The nanobody studied here covers a patch of β-sheet and its neighbouring loops on the acyl-coenzyme A thioesterase THEM4 from Clostridia. Aromatic and charged side chains share this surface. All structures and outcomes that follow are computed predictions, and binding has not been measured.

Target sequence: MRQSNNRCFGCGDANPIGLHMQFQQDGDFLCSEVVVGSEYEGYQGVVHGGIVSTLLDEIMANHLYALGYTVMTAELQVRFIHPVPAGETIRLSSRIRTINRHNLYEAEAWATLPDGRVAARGQAKMLPLK

Starting nanobody: QVQLQESGGGTVQPGGSLKLSCSAAPELFSRAKGMGWFRQAPGQEREFVAGISLSSDSTYYADSVKGRFTISRDNAMNAVYLQMNSVKAEDTAVYYCAALLTHIGLDERELYDYWGQGTQVTVSS

Backbone model:
Amino acid sequence: MRQSNNRCFGCGDANPIGLHMQFQQDGDFLCSEVVVGSEYEGYQGVVHGGIVSTLLDEIMANHLYALGYTVMTAELQVRFIHPVPAGETIRLSSRIRTINRHNLYEAEAWATLPDGRVAARGQAKMLPLK
Amino acid sequence: QVQLQESGGGTVQPGGSLKLSCSAAPELFSRAKGMGWFRQAPGQEREFVAGISLSSDSTYYADSVKGRFTISRDNAMNAVYLQMNSVKAEDTAVYYCAALLTHIGLDERELYDYWGQGTQVTVSS
């Protein structure tokens, strides 16, 4: 998967504090397995909600980038359902909801725990960069 | 063509037990990443009950049934089961088996592509 910016916090491999997400296509979904270390905790042992939000935003944006659309997030909604333990593998998944003639792009994403539960869900409205 | 078929529904007294079965077509079972049980009482939305990952055997239960219900599978029979113990009047519903083709989430109703026709469970004294 081609990177949009090698210093991106989410997926850039040249960012020394980045999450270094790598993406795989799975049918209509873009997926990424990540481990978020203790340096990104909020409460002890738990990944900060802002970091979870970044993971969700990143996979949705990269999903559109993989389809040839360069976009910026205009609105991000996140529902936190269960805590994300630091140091465990989580699965990020994204699906494109809408591409319409007004150049509004909509996507949704999930962060899935190893036991199969969804810990967080994201929805984004995105606008193209020309 | 029938892809999922539930059986085992019926009437049970409060505090009693009942076991539901769901048979899946072999091709569907081999493609599925998870199987779930959902239920719907009259006038309510279909709600998650229990799920099992077919890749890891991890299970997840709705809070309302945790400790009372157990989901399990039998790969030789292409089947999943829901053991219902200590049943309550609130467990009265039509129970649906469903198959999930993604690894996204066992409890995400909208992501289940295949559904059975349902089996009625009635808890009455």

Both chains are numbered sequentially, without an antibody numbering scheme. At the start, CDR3 lies across target F29, S93 and W110 and reaches target R121, while CDR2 meets target D115 and R117 in the loop spanning residues 114–118. Each design is made from and compared with the best so far, called the template. Residues belong to the binder unless marked as the target's.

## Design 1: positions 107 and 111

D107->L replaces an aspartate that grazes target G116, R117 and V118, and L111->F enlarges a leucine resting on target W110. The design scores below the template and has no reliable pose. Lost charge or added bulk could be responsible.

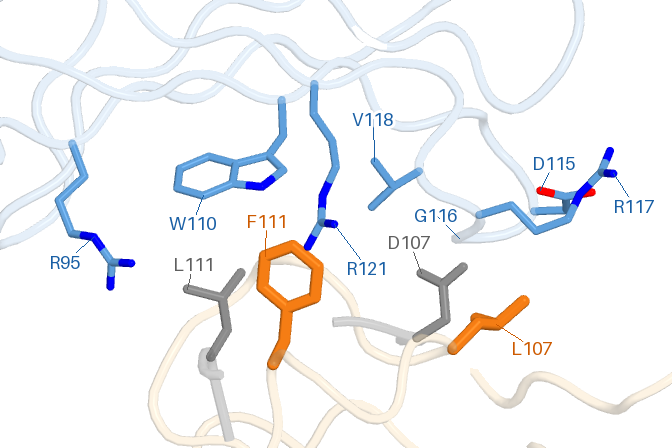
D107->L and L111->F near target W110, R117 and V118, with old side chains gray, new ones orange and target residues blue. These views use one predicted model apiece and draw its polar contacts as dashes; the text goes by what most predictions agree on, which may be fewer bonds.

## Design 2: positions 104 and 107

I104 lies against target F29, S93 and W110, and hydrogen-bonds through its backbone to target T112. I104->G is paired with D107->S at the edge of the target loop. Predicted binding is reduced, and the placement becomes uncertain. Glycine plausibly leaves a hydrophobic site empty and loosens CDR3.

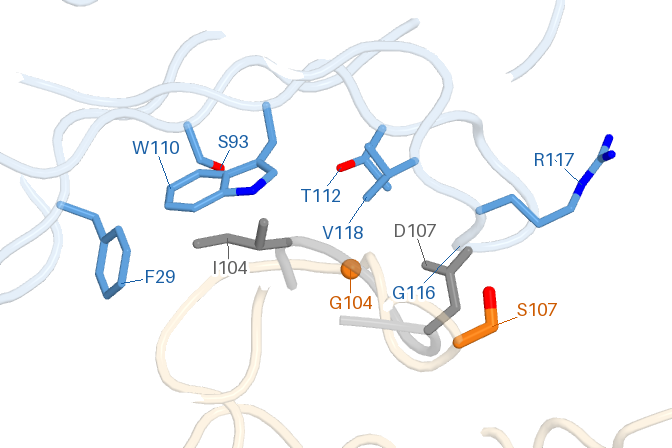
I104->G and D107->S with target F29, S93, W110 and R117.

## Design 3: positions 60 and 107

Y60->W enlarges the CDR2 ring lying against target R117, while D107->N neutralizes the aspartate near the same arginine. The calculation disfavors the pair and settles on no dependable pose. The indole may fit poorly, or the negative charge may be missed.

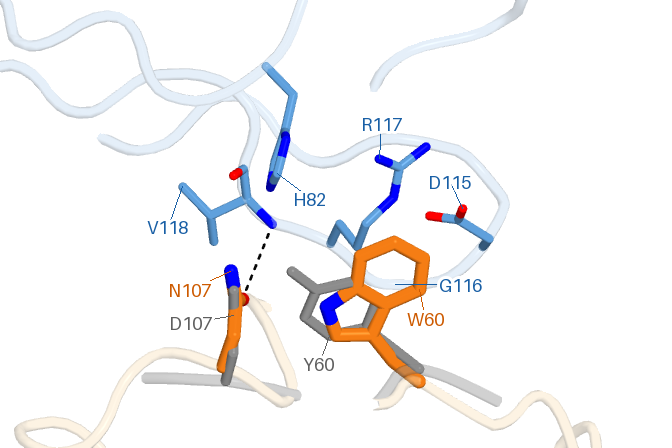
Y60->W and D107->N beside target D115, R117 and V118.

## Design 4: positions 103 and 104

H103->Y changes a residue in light contact with target R91 and T112, and I104->V trims the side chain on target F29, S93 and W110. The modelled interface improves, making this the new template.

Y103 makes a backbone hydrogen bond to target R91, and valine preserves the isoleucine's contacts. T102 now also reaches target D26, and L111 reaches target F29. CDR3 may sit more closely, though neither substitution can be credited alone.

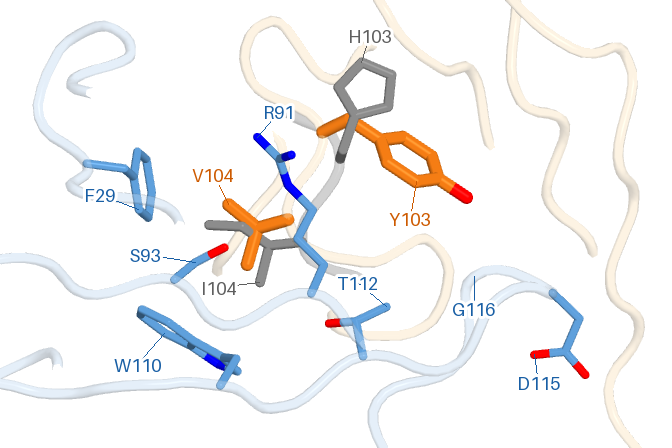
H103->Y and I104->V with target F29, R91, W110 and T112.

## Design 5: positions 60 and 104

Y60->E puts an acid in place of the ring on target R117, and V104->R puts a long cation in place of the valine on target F29 and W110. The result scores far below the template, without a credible pose. Burying a charge among aromatic rings is probably costly, and any attraction between glutamate and target R117 fails to rescue the pair.

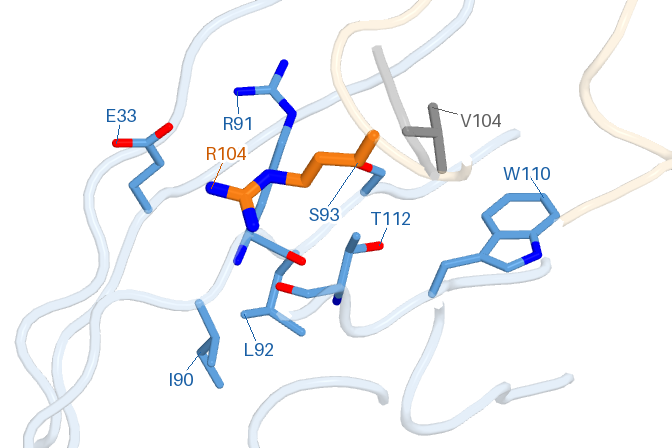
V104->R laid onto the earlier design's pose, near target R91, S93 and W110.

## Design 6: positions 108 and 111

E108 touches target V118 and forms a salt bridge with target R121, while L111 contacts target F29 and W110. With E108->M and L111->Y, predicted binding falls sharply and the pose is unresolved. Methionine cannot form the salt bridge, and tyrosine may crowd the target's rings.

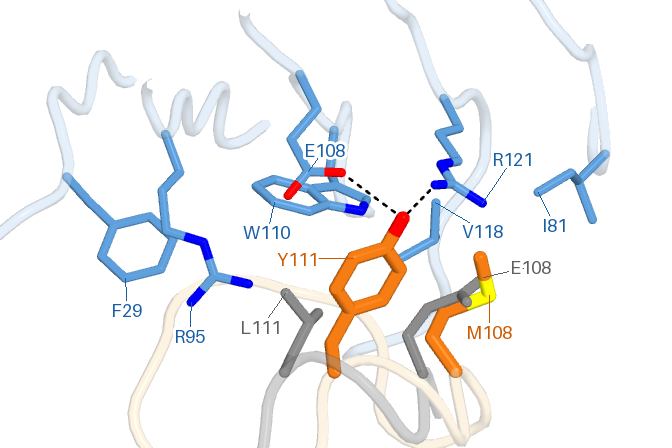
E108->M and L111->Y with target F29, W110, V118 and R121.

## Design 7: positions 104 and 105

V104->F introduces a ring against target F29, S93 and W110, and G105->A adds a methyl where glycine skims target T112, G116 and V118. The design is strongly disfavored and cannot be placed with confidence. Either residue may need more room than the sheet allows.

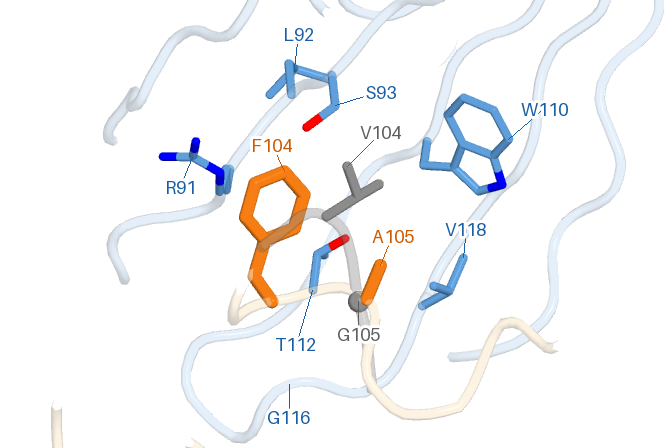
V104->F and G105->A laid onto the earlier design's pose, near target S93, W110 and T112.

## Design 8: positions 105 and 107

G105->T adds a branched side chain near target T112. D107->Q replaces an aspartate that, in this template, lies against target R117 and hydrogen-bonds to the backbone of target V118. The modelled interface deteriorates greatly, leaving no trustworthy pose. Threonine may restrict the loop's shape, while glutamine is longer than aspartate and uncharged.

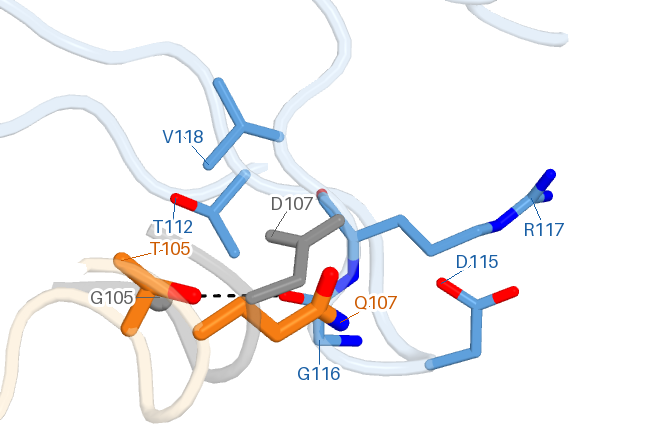
G105->T and D107->Q with target T112, G116, R117 and V118.

## Design 9: positions 104 and 106

V104->W places an indole at the site lined by target F29, S93 and W110. L106->Q changes a leucine that rests on target G116 and shares a backbone hydrogen bond with it. This design is predicted to bind much worse, and its orientation is uncertain. Overfilling the valine's site is a likely cause, although glutamine may contribute.

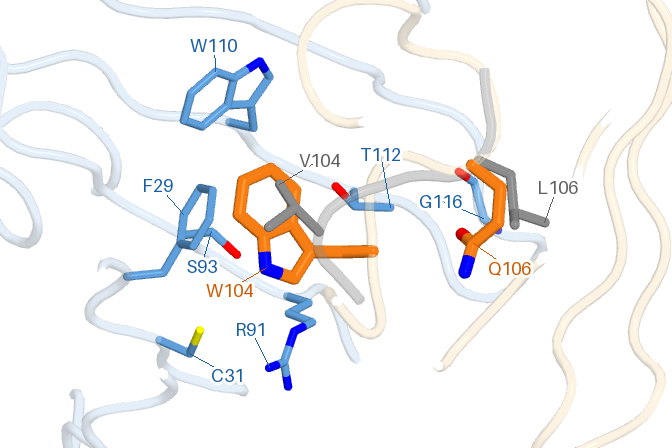
V104->W and L106->Q laid onto the earlier design's pose, near target F29, W110 and G116.

## Design 10: positions 60 and 106

Y60->V and L106->T shorten the side chains on target R117 and G116, respectively. The pair scores far below the template. V60 touches both of these target residues, and T106 keeps the backbone hydrogen bond but loses leucine's packing. The smaller side chains probably cover the target loop less well.

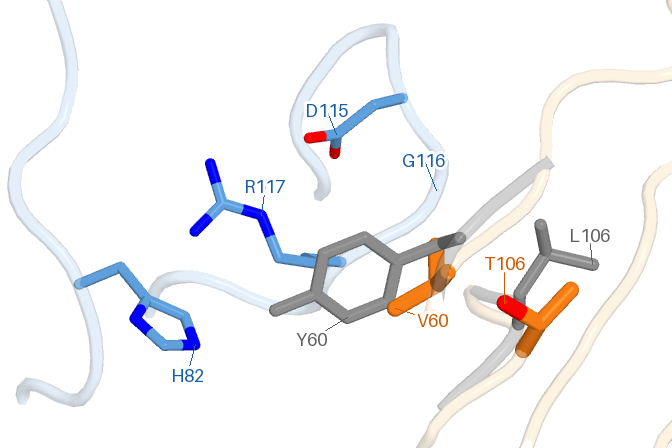
Y60->V and L106->T beside target D115, G116 and R117.

## Design 11: positions 102 and 111

T102->H changes the residue against target D26 and F29, and L111->V shortens the one against target F29 and W110. Predicted binding is improved, and both enter the template.

H102 adds a hydrogen bond to target D26, a plausible source of the gain, while V111 retains both aromatic partners. Elsewhere, Y103 gains contact with target G116, and the binder's E108 trades packing on target V118 for target W110.

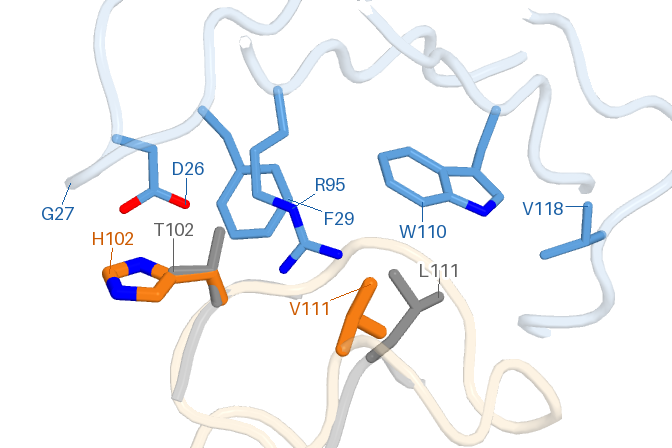
T102->H and L111->V with target D26, F29 and W110.

## Design 12: positions 103 and 105

Y103->M replaces a tyrosine that touches target G116 and hydrogen-bonds through its backbone to target R91. G105->S adds a small polar group near target T112, G116 and V118. The modelled interface deteriorates. M103 keeps the hydrogen bond but loses target G116, and S105 remains marginal, although E108 regains target V118. The ring or glycine's flexibility may be missed.

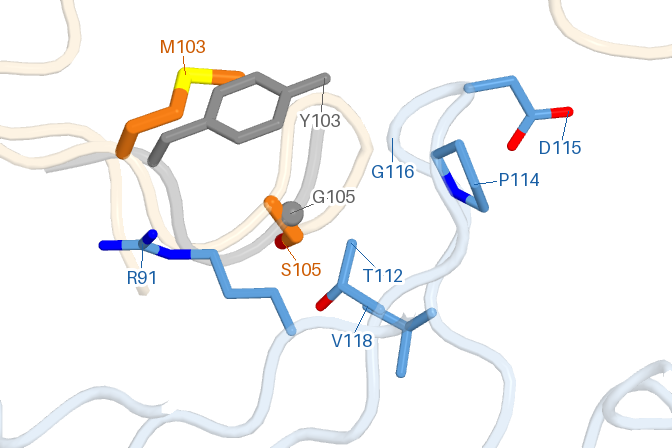
Y103->M and G105->S with target R91, T112, G116 and V118.

## Design 13: positions 59 and 110

T59->I alters a residue with little contact beyond brushing target D115. E110->K reverses a charge that pairs with target R121 but also sits close to the target's own E108. The calculation favors this design, which becomes the template.

K110 forms a salt bridge with target E108, so turning repulsion into attraction probably outweighs the lost pairing. I59 stays peripheral, S58 recovers its starting contact with target D115, and Y103 leaves target G116.

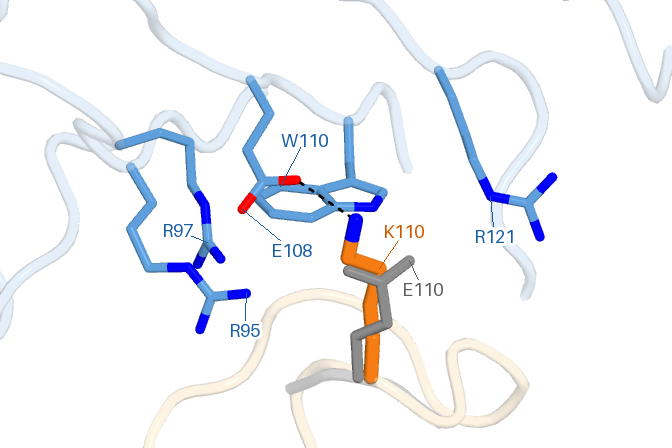
E110->K with target E108, W110 and R121.

## Design 14: positions 102 and 107

H102->R replaces the histidine that touches target F29 and hydrogen-bonds to target D26. D107->E lengthens the acid beside target R117 and V118. Predicted binding is greatly reduced.

R102 nevertheless makes a salt bridge and a hydrogen bond with target D26, and Y103 gains a hydrogen bond to the backbone of target G116. E107 keeps its hydrogen bond but packs against target V118 instead of R117. These contacts do not readily explain so large a loss.

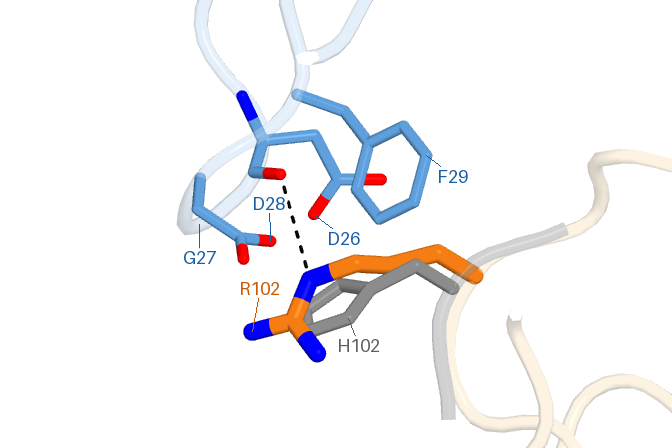
H102->R with target D26, G27 and F29.

## Design 15: positions 60 and 107

Y60->I and D107->I make aliphatic two residues that touch target R117, the second also bonded to the backbone of target V118. The design scores far below the template and yields no convincing pose. Isoleucine offers the arginine neither an aromatic face nor a countercharge, which may account for the loss.

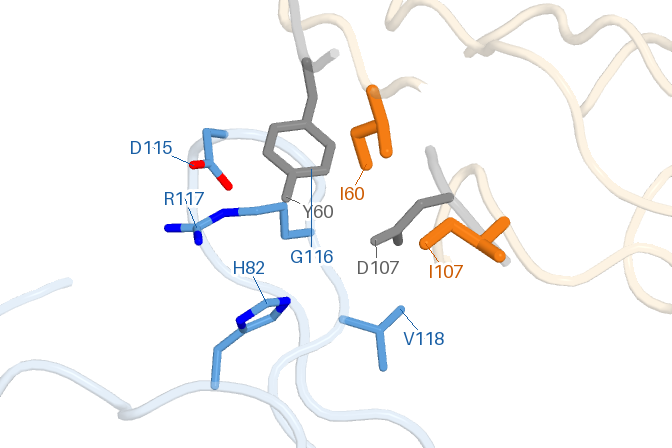
Y60->I and D107->I near target D115, R117 and V118.

## Design 16: positions 34 and 58

G34->A changes a CDR1 residue with no consistent target contact, and S58->V changes the serine against target D115. This design is predicted to bind better, and both substitutions are carried forward.

V58 still lies on target D115, A34 makes no steady contact, and Y103 now packs against target R91. The reason is unclear, though alanine might stiffen the binder or valine fit more snugly.

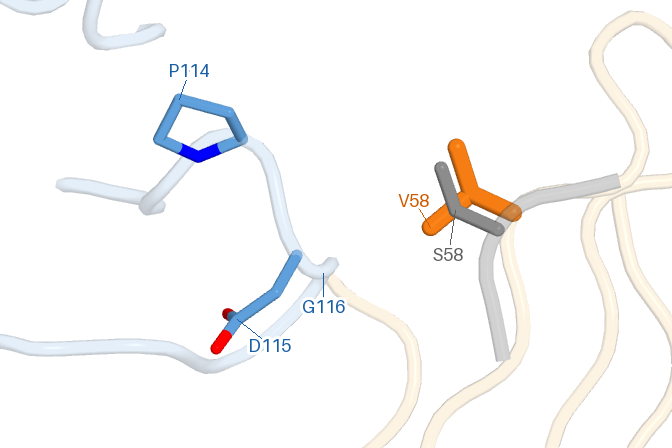
S58->V beside target P114, D115 and G116.

## Design 17: positions 103 and 107

Y103->F removes the hydroxyl from the ring on target R91, and D107->N removes the charge beside target R117 and V118. The calculation disfavors the pair, so the template stands. F103 keeps its backbone hydrogen bond but shifts its packing to target G116, while N107 retains the aspartate's contacts. Weaker attraction to target R117 is a reasonable explanation, though the hydroxyl may also matter.

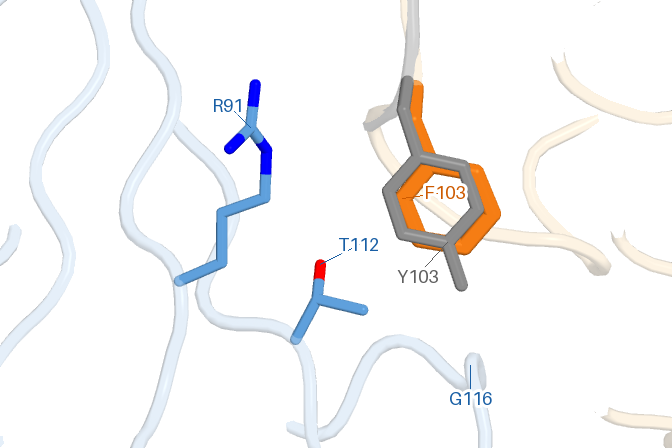
Y103->F with target R91, T112 and G116.

## The resulting interface

Design 16 is the best overall, scoring far above the starting nanobody with a confidently predicted interface. It carries G34->A, S58->V, T59->I, T102->H, H103->Y, I104->V, E110->K and L111->V.

Its sequence: QVQLQESGGGTVQPGGSLKLSCSAAPELFSRAKAMGWFRQAPGQEREFVAGISLSSDVIYYADSVKGRFTISRDNAMNAVYLQMNSVKAEDTAVYYCAALLHYVGLDERKVYDYWGQGTQVTVSS

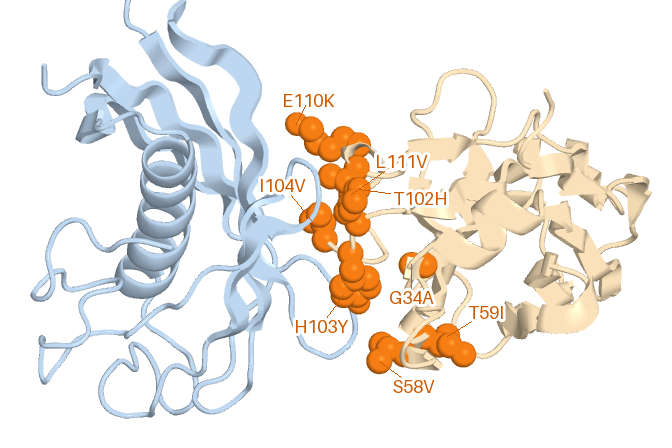
The whole final complex, with the target pale blue, the binder pale orange and side chains that differ from the start as orange spheres.

Because substitutions always come in pairs, preferences at single positions remain inferences. The predictions favor compact aliphatic side chains, valine in the best design, at 104 and 111 against target F29 and W110. Around these they favor histidine at 102 for target D26, tyrosine at 103 beside target R91, and complementary charges, with glutamate at 108 facing target R121 and lysine at 110 facing target E108.

Along the target loop, they favor valine at 58 on target D115, leucine at 106 on target G116, and both tyrosine at 60 and aspartate at 107 on target R117. Backbone hydrogen bonds from 103, 104 and 106 appear to hold CDR3 in place, with glycine preferred at 105.

The changes to avoid, by the same calculations, are aromatic bulk at 104 or 111, glycine or arginine at 104, any side chain at 105, and loss of Y60, L106, D107 or E108. An added salt bridge does not ensure better predicted binding, since this surface seems to reward close fit as well as matching charge.